# Mutating a minibinder against a CdiI immunity protein

The target is a CdiI immunity protein domain-containing protein from Actinomycetes.

Target sequence: MDMEKLQYLAQAYFHQDYDLETEEPIQILMEFRDGEPPEAVEELRGAMERVLSSDLREEELAALWLDRAGACYDPRQDGMEMSFWFRRMLDTLL

Starting binder: SLPIYNLIARLKDGEIKIFVANVEPREVAKHIAKVYGKRLKSIDIVREETGKVEYFAEIEGDAKNVKFKKVQ

Predicted complex (target, then binder):
């Protein structure tokens, strides 16, 4: 699985101080959508579709987002399932 | 595989450290400059293995077109 755009999103947008400027994590993804080249947005959307079409357990989705991609935002701290977070991100990029 | 980096973004009133692995660190740094704009003073891109600055940018005015200088 090509992780490049997911890694870029996680590290550039959801870094350890991601919440200094924004209270809502989904707004950070909107910044990616609105500010990055269309081809980067399409690549990220494709990666998220592939993740969601995989039979990954919640634990595996968390490891993919937090450990492999390197995001510092853990949706589970907000009571959110990882699969729901990925679907919300995908819907935002459509 | 790309080296591991730490980005040190120095704001007028603070500092942000960003871990970067398997991603081009200058692209991450350009995004950080865009987000913080006039509040950003400088960015160092530090190779994690050595602790040495590999790229550096000093930000004057609008940070939309940051250019990095190679140190090593």
């Amino acid at each position: 699985m090509d992780m490049e755009k997911l890694q870029y999103l996680a590290q550039a947008y959801f870094h350890q101080d991601y919440d200094l400027e924004t209270e809502e994590p989904i707004q950070i993804l909107m910044e990616f959508r609105d500010g990055e080249p269309p081809e980067a947005v399409e690549e990220l959307r494709g990666a998220m579709e592939r993740v969601l079409s995989s039979d990954l357990r919640e634990e595996e989705l968390a490891a993919l987002w937090l450990d492999r991609a390197g995001a510092c935002y853990d949706p589970r701290q907000d009571g959110m399932e990882m699969s729901f977070w990925f679907r919300r991100m995908l819907d935002t990029l459509l | 595989s790309l080296p591991i980096y730490n980005l040190i973004a120095r704001l007028k009133d603070g500092e942000i450290k960003i871990f970067v692995a398997n991603v081009e660190p200058r692209e991450v740094a350009k995004h950080i400059a865009k987000v913080y704009g006039k509040r950003l003073k400088s960015i160092d891109i530090v190779r994690e293995e050595t602790g040495k600055v590999e790229y550096f940018a000093e930000i004057e005015g609008d940070a939309k077109n940051v250019k990095f200088k190679k140190v090593q």

All structures and binding outcomes here come from computation, not measurement.

## 1. Valine 20 to isoleucine, lysine 52 to glutamate

In the starting binder, our first template, Val20 on the second strand grazes target Gln11, and loop residue Lys52 has no lasting target contact. With both mutations, predicted affinity rises, and this variant becomes the template. Ile20 and Glu52 engage the target no more than their predecessors, so the contacts explain nothing and neither can be credited alone.

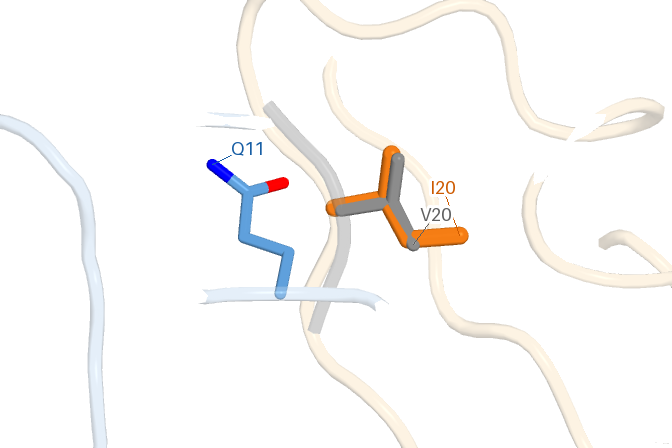
Valine 20 to isoleucine beside target Gln11, with the old side chain gray, the new one orange and target residues blue. These views use one predicted model apiece and draw its polar contacts as dashes; a bond that most other predictions lack is treated as absent in the text.

## 2. Isoleucine 20 to leucine, valine 23 to phenylalanine

Binder Ile20 brushes target Gln11, while Val23, in a loop, rests against target Gln7 and Tyr8. In this variant, predicted recognition is far poorer than in the template. Leu20 remains marginal and Phe23 additionally reaches target Gln11. The binder's strand gains contacts, but its helix residues Val28 and His31 lose target Ala12, and Tyr36 loses target Leu20. The bulky ring may pry the helix away, though neither mutation is tested alone.

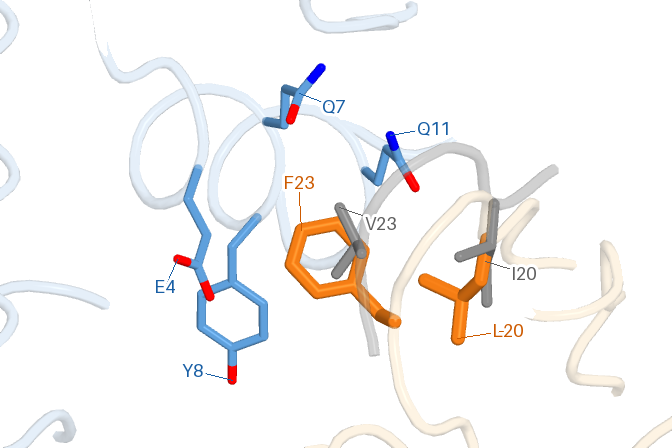
Valine 23 to phenylalanine and isoleucine 20 to leucine, with target Glu4, Gln7, Tyr8 and Gln11.

## 3. Lysine 17 to threonine, asparagine 22 to histidine

Binder Lys17 makes a backbone hydrogen bond to target Gln16, and Asn22 skims target Gln7. Placed in the template, these mutations leave modelled binding about where it was, so neither is kept. Thr17 loses the bond and His22 stays peripheral, suggesting that neither original side chain is essential in this pose.

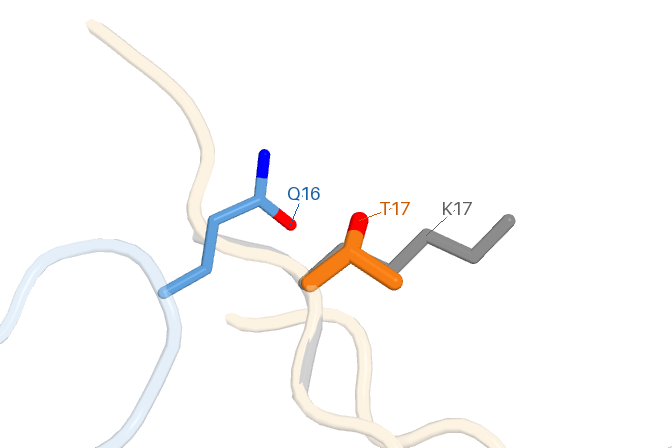
Lysine 17 to threonine beside target Gln16.

## 4. Histidine 31 to methionine

His31, on the binder's first helix, packs against target Ala12 and Tyr13 and hydrogen-bonds to the latter. Predicted binding after this mutation is greatly reduced. The variant has no reliable placement on the target. Methionine offers greasy bulk but little hydrogen bonding, so this site probably needs a polar partner.

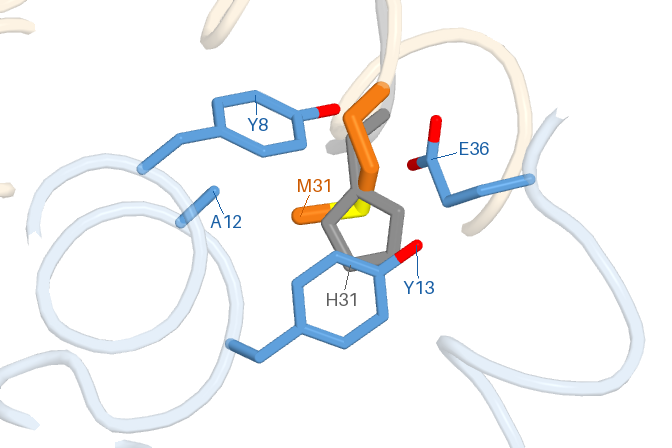
Histidine 31 to methionine, with target Tyr8, Ala12, Tyr13 and Glu36.

## 5. Alanine 21 to arginine

Ala21, on the binder's strand, hydrogen-bonds through its backbone to target Gln11. With arginine here, computed affinity is neither gained nor lost, and the template stands. Arg21 keeps that bond and adds one to the backbone of target Asp67. The cost of immobilizing a long, flexible side chain may cancel the benefit.

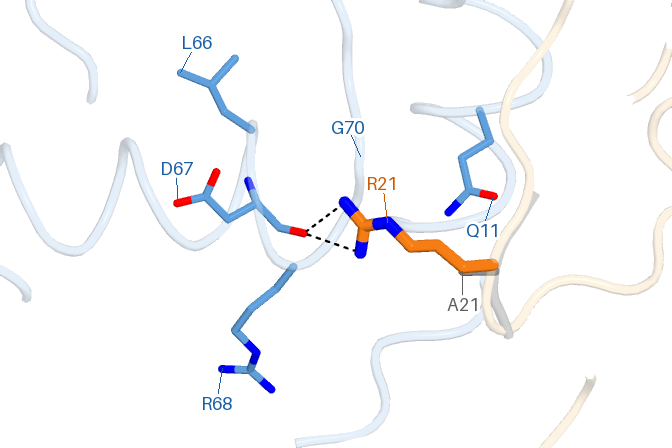
Alanine 21 to arginine, with target Gln11, Leu66, Asp67, Arg68 and Gly70.

## 6. Glutamate 27 to asparagine

Glu27, on the binder's helix, only just reaches target Tyr8. The variant is predicted to recognize the target about as well as the template, which we keep. Asn27 is equally peripheral, and binder Tyr36 slips off target Leu20. The negative charge seems dispensable here.

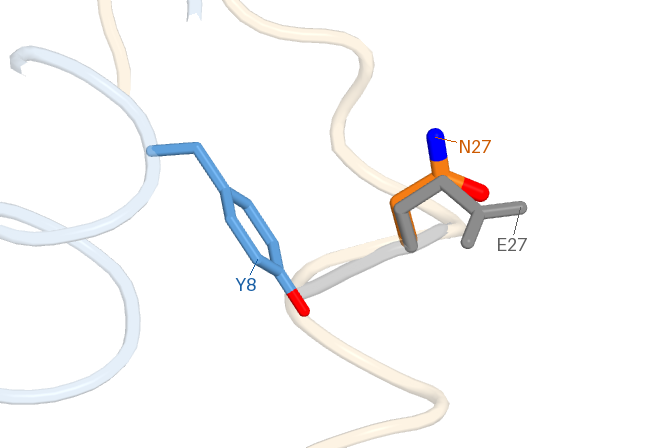
Glutamate 27 to asparagine beside target Tyr8.

## 7. Lysine 17 to serine, alanine 21 to isoleucine

Binder Lys17 and Ala21 make backbone hydrogen bonds to target Gln16 and Gln11, respectively. Together, the mutations shift predicted binding unfavorably. Both bonds survive and binder Asn22 engages target Gln7, but binder Tyr36 loses its packing against target Leu20 and Glu21. That loss may matter, though we cannot assign it to either mutation.

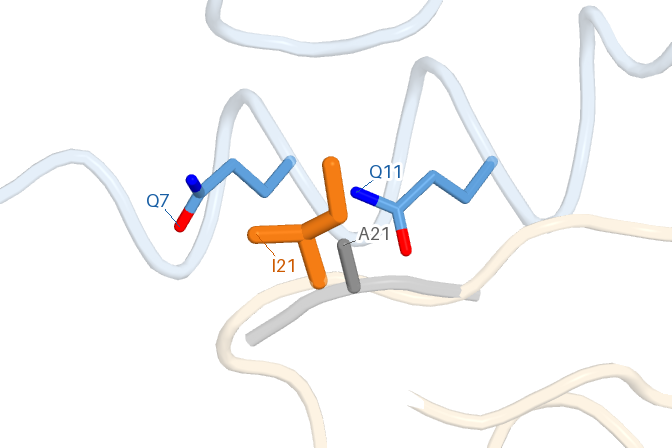
Alanine 21 to isoleucine, with target Gln7 and Gln11.

## 8. Phenylalanine 19 to leucine

Phe19, on the binder's strand, has only a glancing contact with target Gln11. Modelled binding drops after this mutation. The binder repositions, with Leu19 against target His15 and Gln16. Binder Lys17 gains a salt bridge to target Asp17, and Ile18 a backbone bond to target Gln16. Meanwhile, binder Ala21 loses its backbone bond, and Ile16 and Ile18 lose packing. Leucine may fill this space less well than a flat ring.

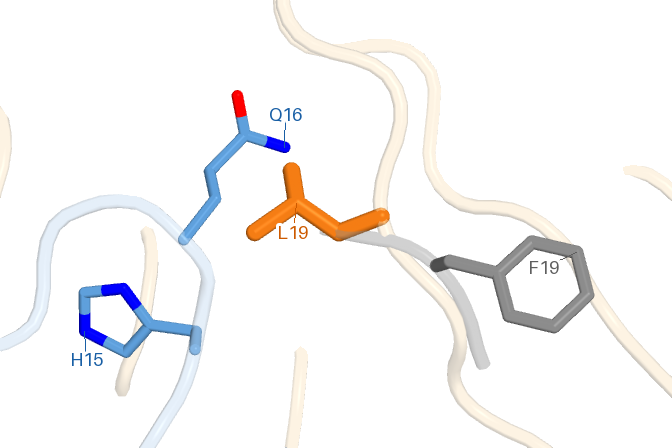
Phenylalanine 19 to leucine, with target His15 and Gln16.

## 9. Lysine 17 to histidine, alanine 21 to glutamine

We return to the binder residues whose backbones bond to target Gln16 and Gln11. These mutations bring no real gain or loss in predicted affinity, and the template stays. His17 and Gln21 preserve both bonds, which plausibly explains the tolerance, since main-chain bonds need no particular side chain.

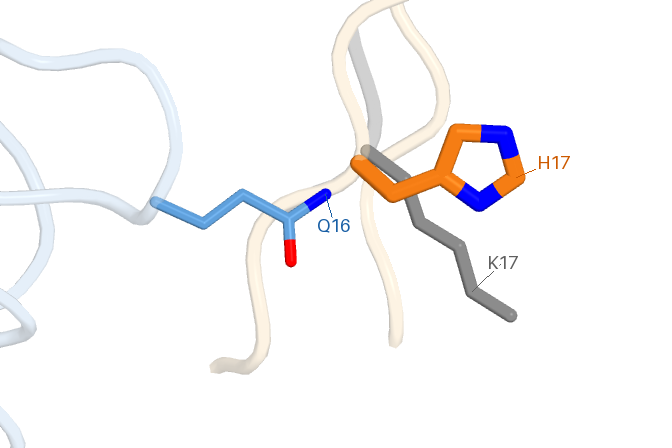
Lysine 17 to histidine beside target Gln16.

## 10. Isoleucine 20 to alanine

Binder Ile20 sits at the fringe of target Gln11. In the alanine variant, predicted recognition improves, making it the new template.

Ala20 still hardly meets the target, but the pose changes. Binder Lys17 forms a salt bridge with target Asp17, Ile18 a backbone bond with target Gln16, and Phe19 packs against target His15. Binder Ile16 and Ile18 give up packing on target Asp17 and His15, and Ala21 loses its backbone bond. The smaller side chain probably acts indirectly, letting the strand resettle. Variant 8 made similar exchanges and fared worse, so retaining Phe19 may matter.

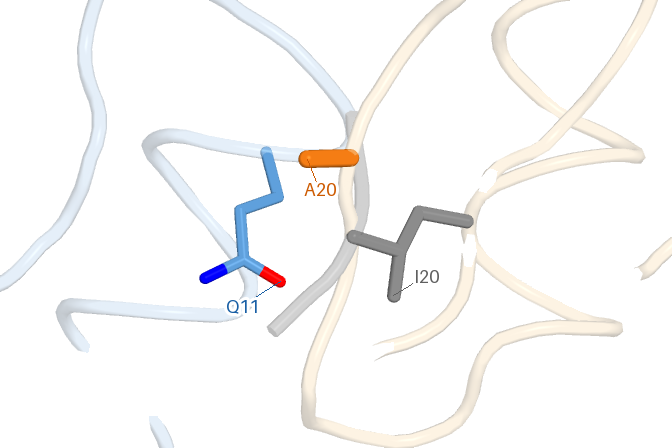
Isoleucine 20 to alanine beside target Gln11.

## 11. Alanine 21 to arginine

In the new template, binder Ala21 only brushes target Gln11. Arginine here shifts predicted binding sharply for the worse. No dependable pose emerges. The same mutation was neutral in variant 5, so the repositioned strand may no longer accommodate it. A tolerance seen in one pose need not carry over to another.

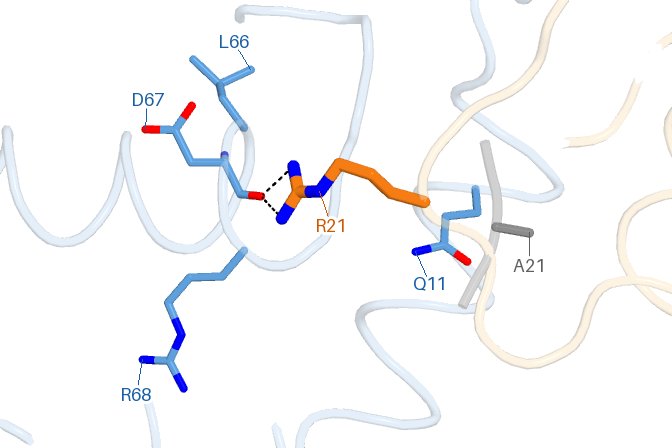
Alanine 21 to arginine, with target Gln11, Leu66, Asp67 and Arg68.

## 12. Asparagine 22 to glutamine

Binder Asn22 now hydrogen-bonds to target Gln11 through both backbone and side chain. Computed binding is reduced by this mutation. Gln22 keeps only the backbone bond. Its extra methylene probably carries the amide past the position that this pose requires.

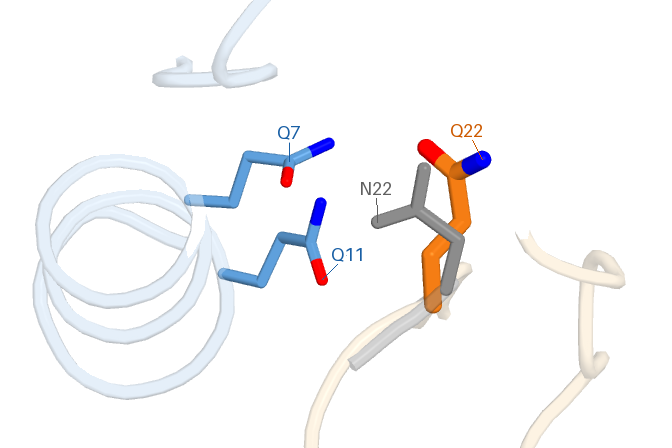
Asparagine 22 to glutamine, with target Gln7 and Gln11.

## 13. Lysine 34 to arginine

Lys34, on the binder's helix, makes scant contact with target Glu21. Predicted affinity holds steady with arginine, and the template is unchanged. Arg34 is just as marginal, so exchanging one positive charge for another probably alters little.

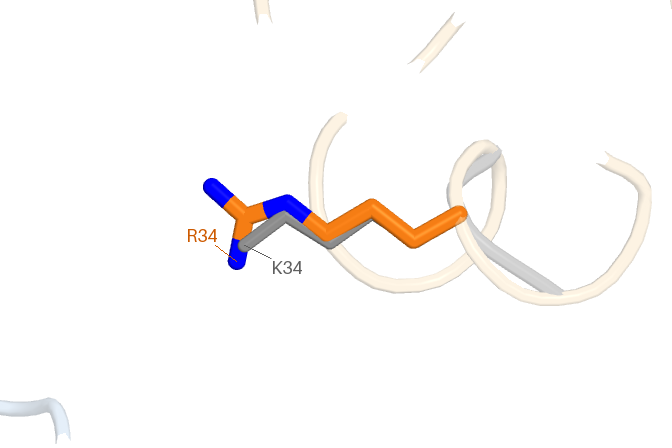
Lysine 34 to arginine, with no target residue near enough to be drawn.

## 14. Alanine 21 to glutamate, asparagine 22 to glutamine

Binder Ala21 grazes target Gln11, while Asn22 holds it with hydrogen bonds. In this variant, modelled recognition is far poorer than in the template. Glu21 packs against target Gln11, but Gln22 loses even its backbone bond. Glutamine alone cost less in variant 12, so glutamate appears to add harm, perhaps by displacing its neighbor.

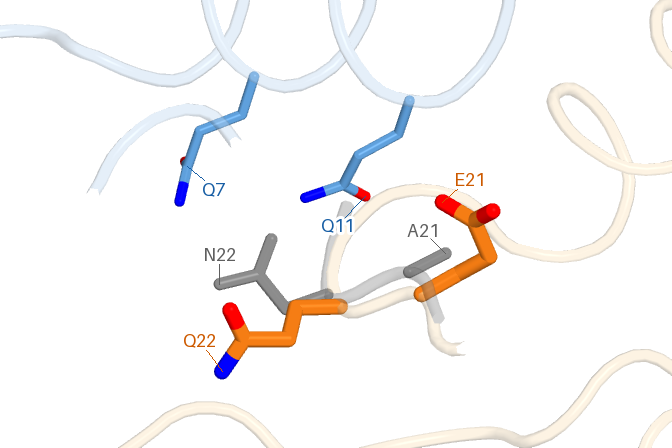
Asparagine 22 to glutamine and alanine 21 to glutamate, with target Gln7 and Gln11.

## 15. Isoleucine 18 to threonine

Binder Ile18 bonds to target Gln16 through its backbone. Threonine leaves predicted binding essentially where it was and is not kept. Thr18 retains the bond, probably because it too is beta-branched and suits a strand.

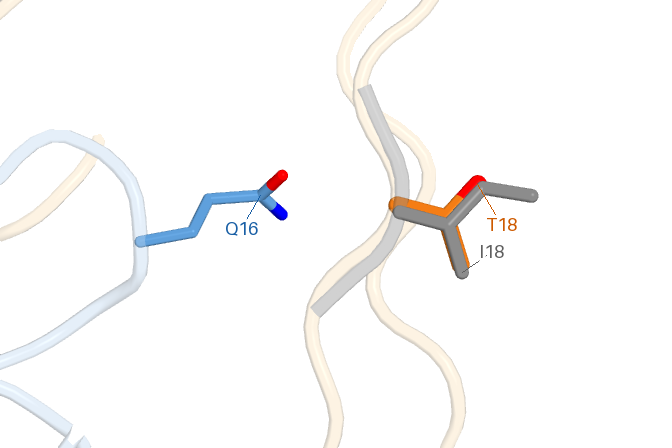
Isoleucine 18 to threonine beside target Gln16.

## 16. Histidine 31 to glutamine

Binder His31 now hydrogen-bonds to target Tyr8, Tyr13 and Glu36, and packs against target Ala12 and Tyr13. Predicted binding improves after this mutation, and the variant becomes the template. Gln31 keeps the packing but bonds only to target Tyr13. Binder Asn22 gains packing on target Gln7 and Gln11, while Val23 leaves target Gln7. A flexible amide may seat the binder better while preserving the bond that methionine could not supply.

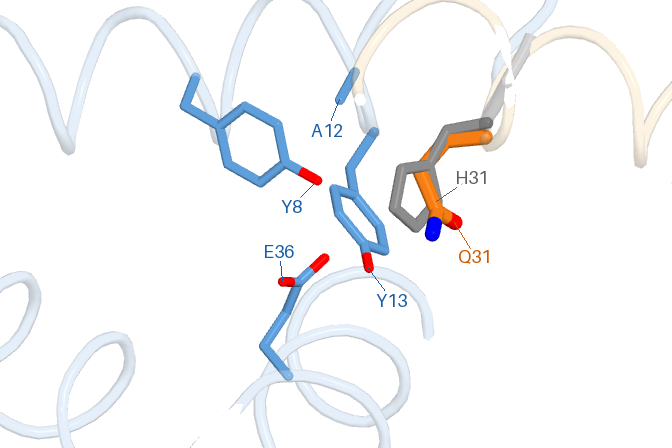
Histidine 31 to glutamine, with target Tyr8, Ala12, Tyr13 and Glu36.

## What this target wants from a binder

Variant 16 is the best overall, with a confidently modelled interface and far better predicted binding than the start. It carries Ala20, Gln31 and Glu52.

Final binder: SLPIYNLIARLKDGEIKIFAANVEPREVAKQIAKVYGKRLKSIDIVREETGEVEYFAEIEGDAKNVKFKKVQ

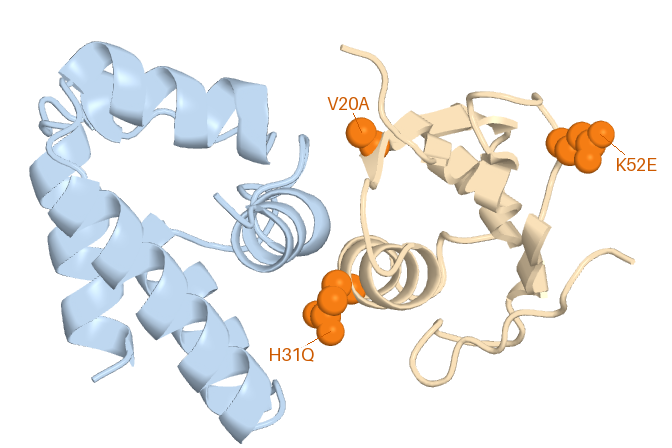
The final complex, with the target pale blue, the binder pale orange and side chains that differ from the start as orange spheres.

The predictions favor a binder helix lying against target Tyr8, Ala12 and Tyr13. Binder Val28 supplies nonpolar packing, while position 31 does best with glutamine, which both packs and hydrogen-bonds. Further along, binder Ile32 and Val35 cover target His15 and Leu20, and Tyr36 bonds to target Asp17, though these go untested.

On the strand, they favor a backbone bond from binder position 18 to target Gln16, phenylalanine at 19 against target His15 and Gln16, and alanine at 20 and 21. In the following loop, the short amide of binder Asn22 suits target Gln11. Binder Lys17 and Glu24 pair with target Asp17 and Lys5, although neither salt bridge is tested alone.

The predictions argue against methionine at binder position 31, leucine at 19, and the pairing of Leu20 with Phe23. In the final pose, they also disfavor glutamine at 22 and long, charged side chains at 21.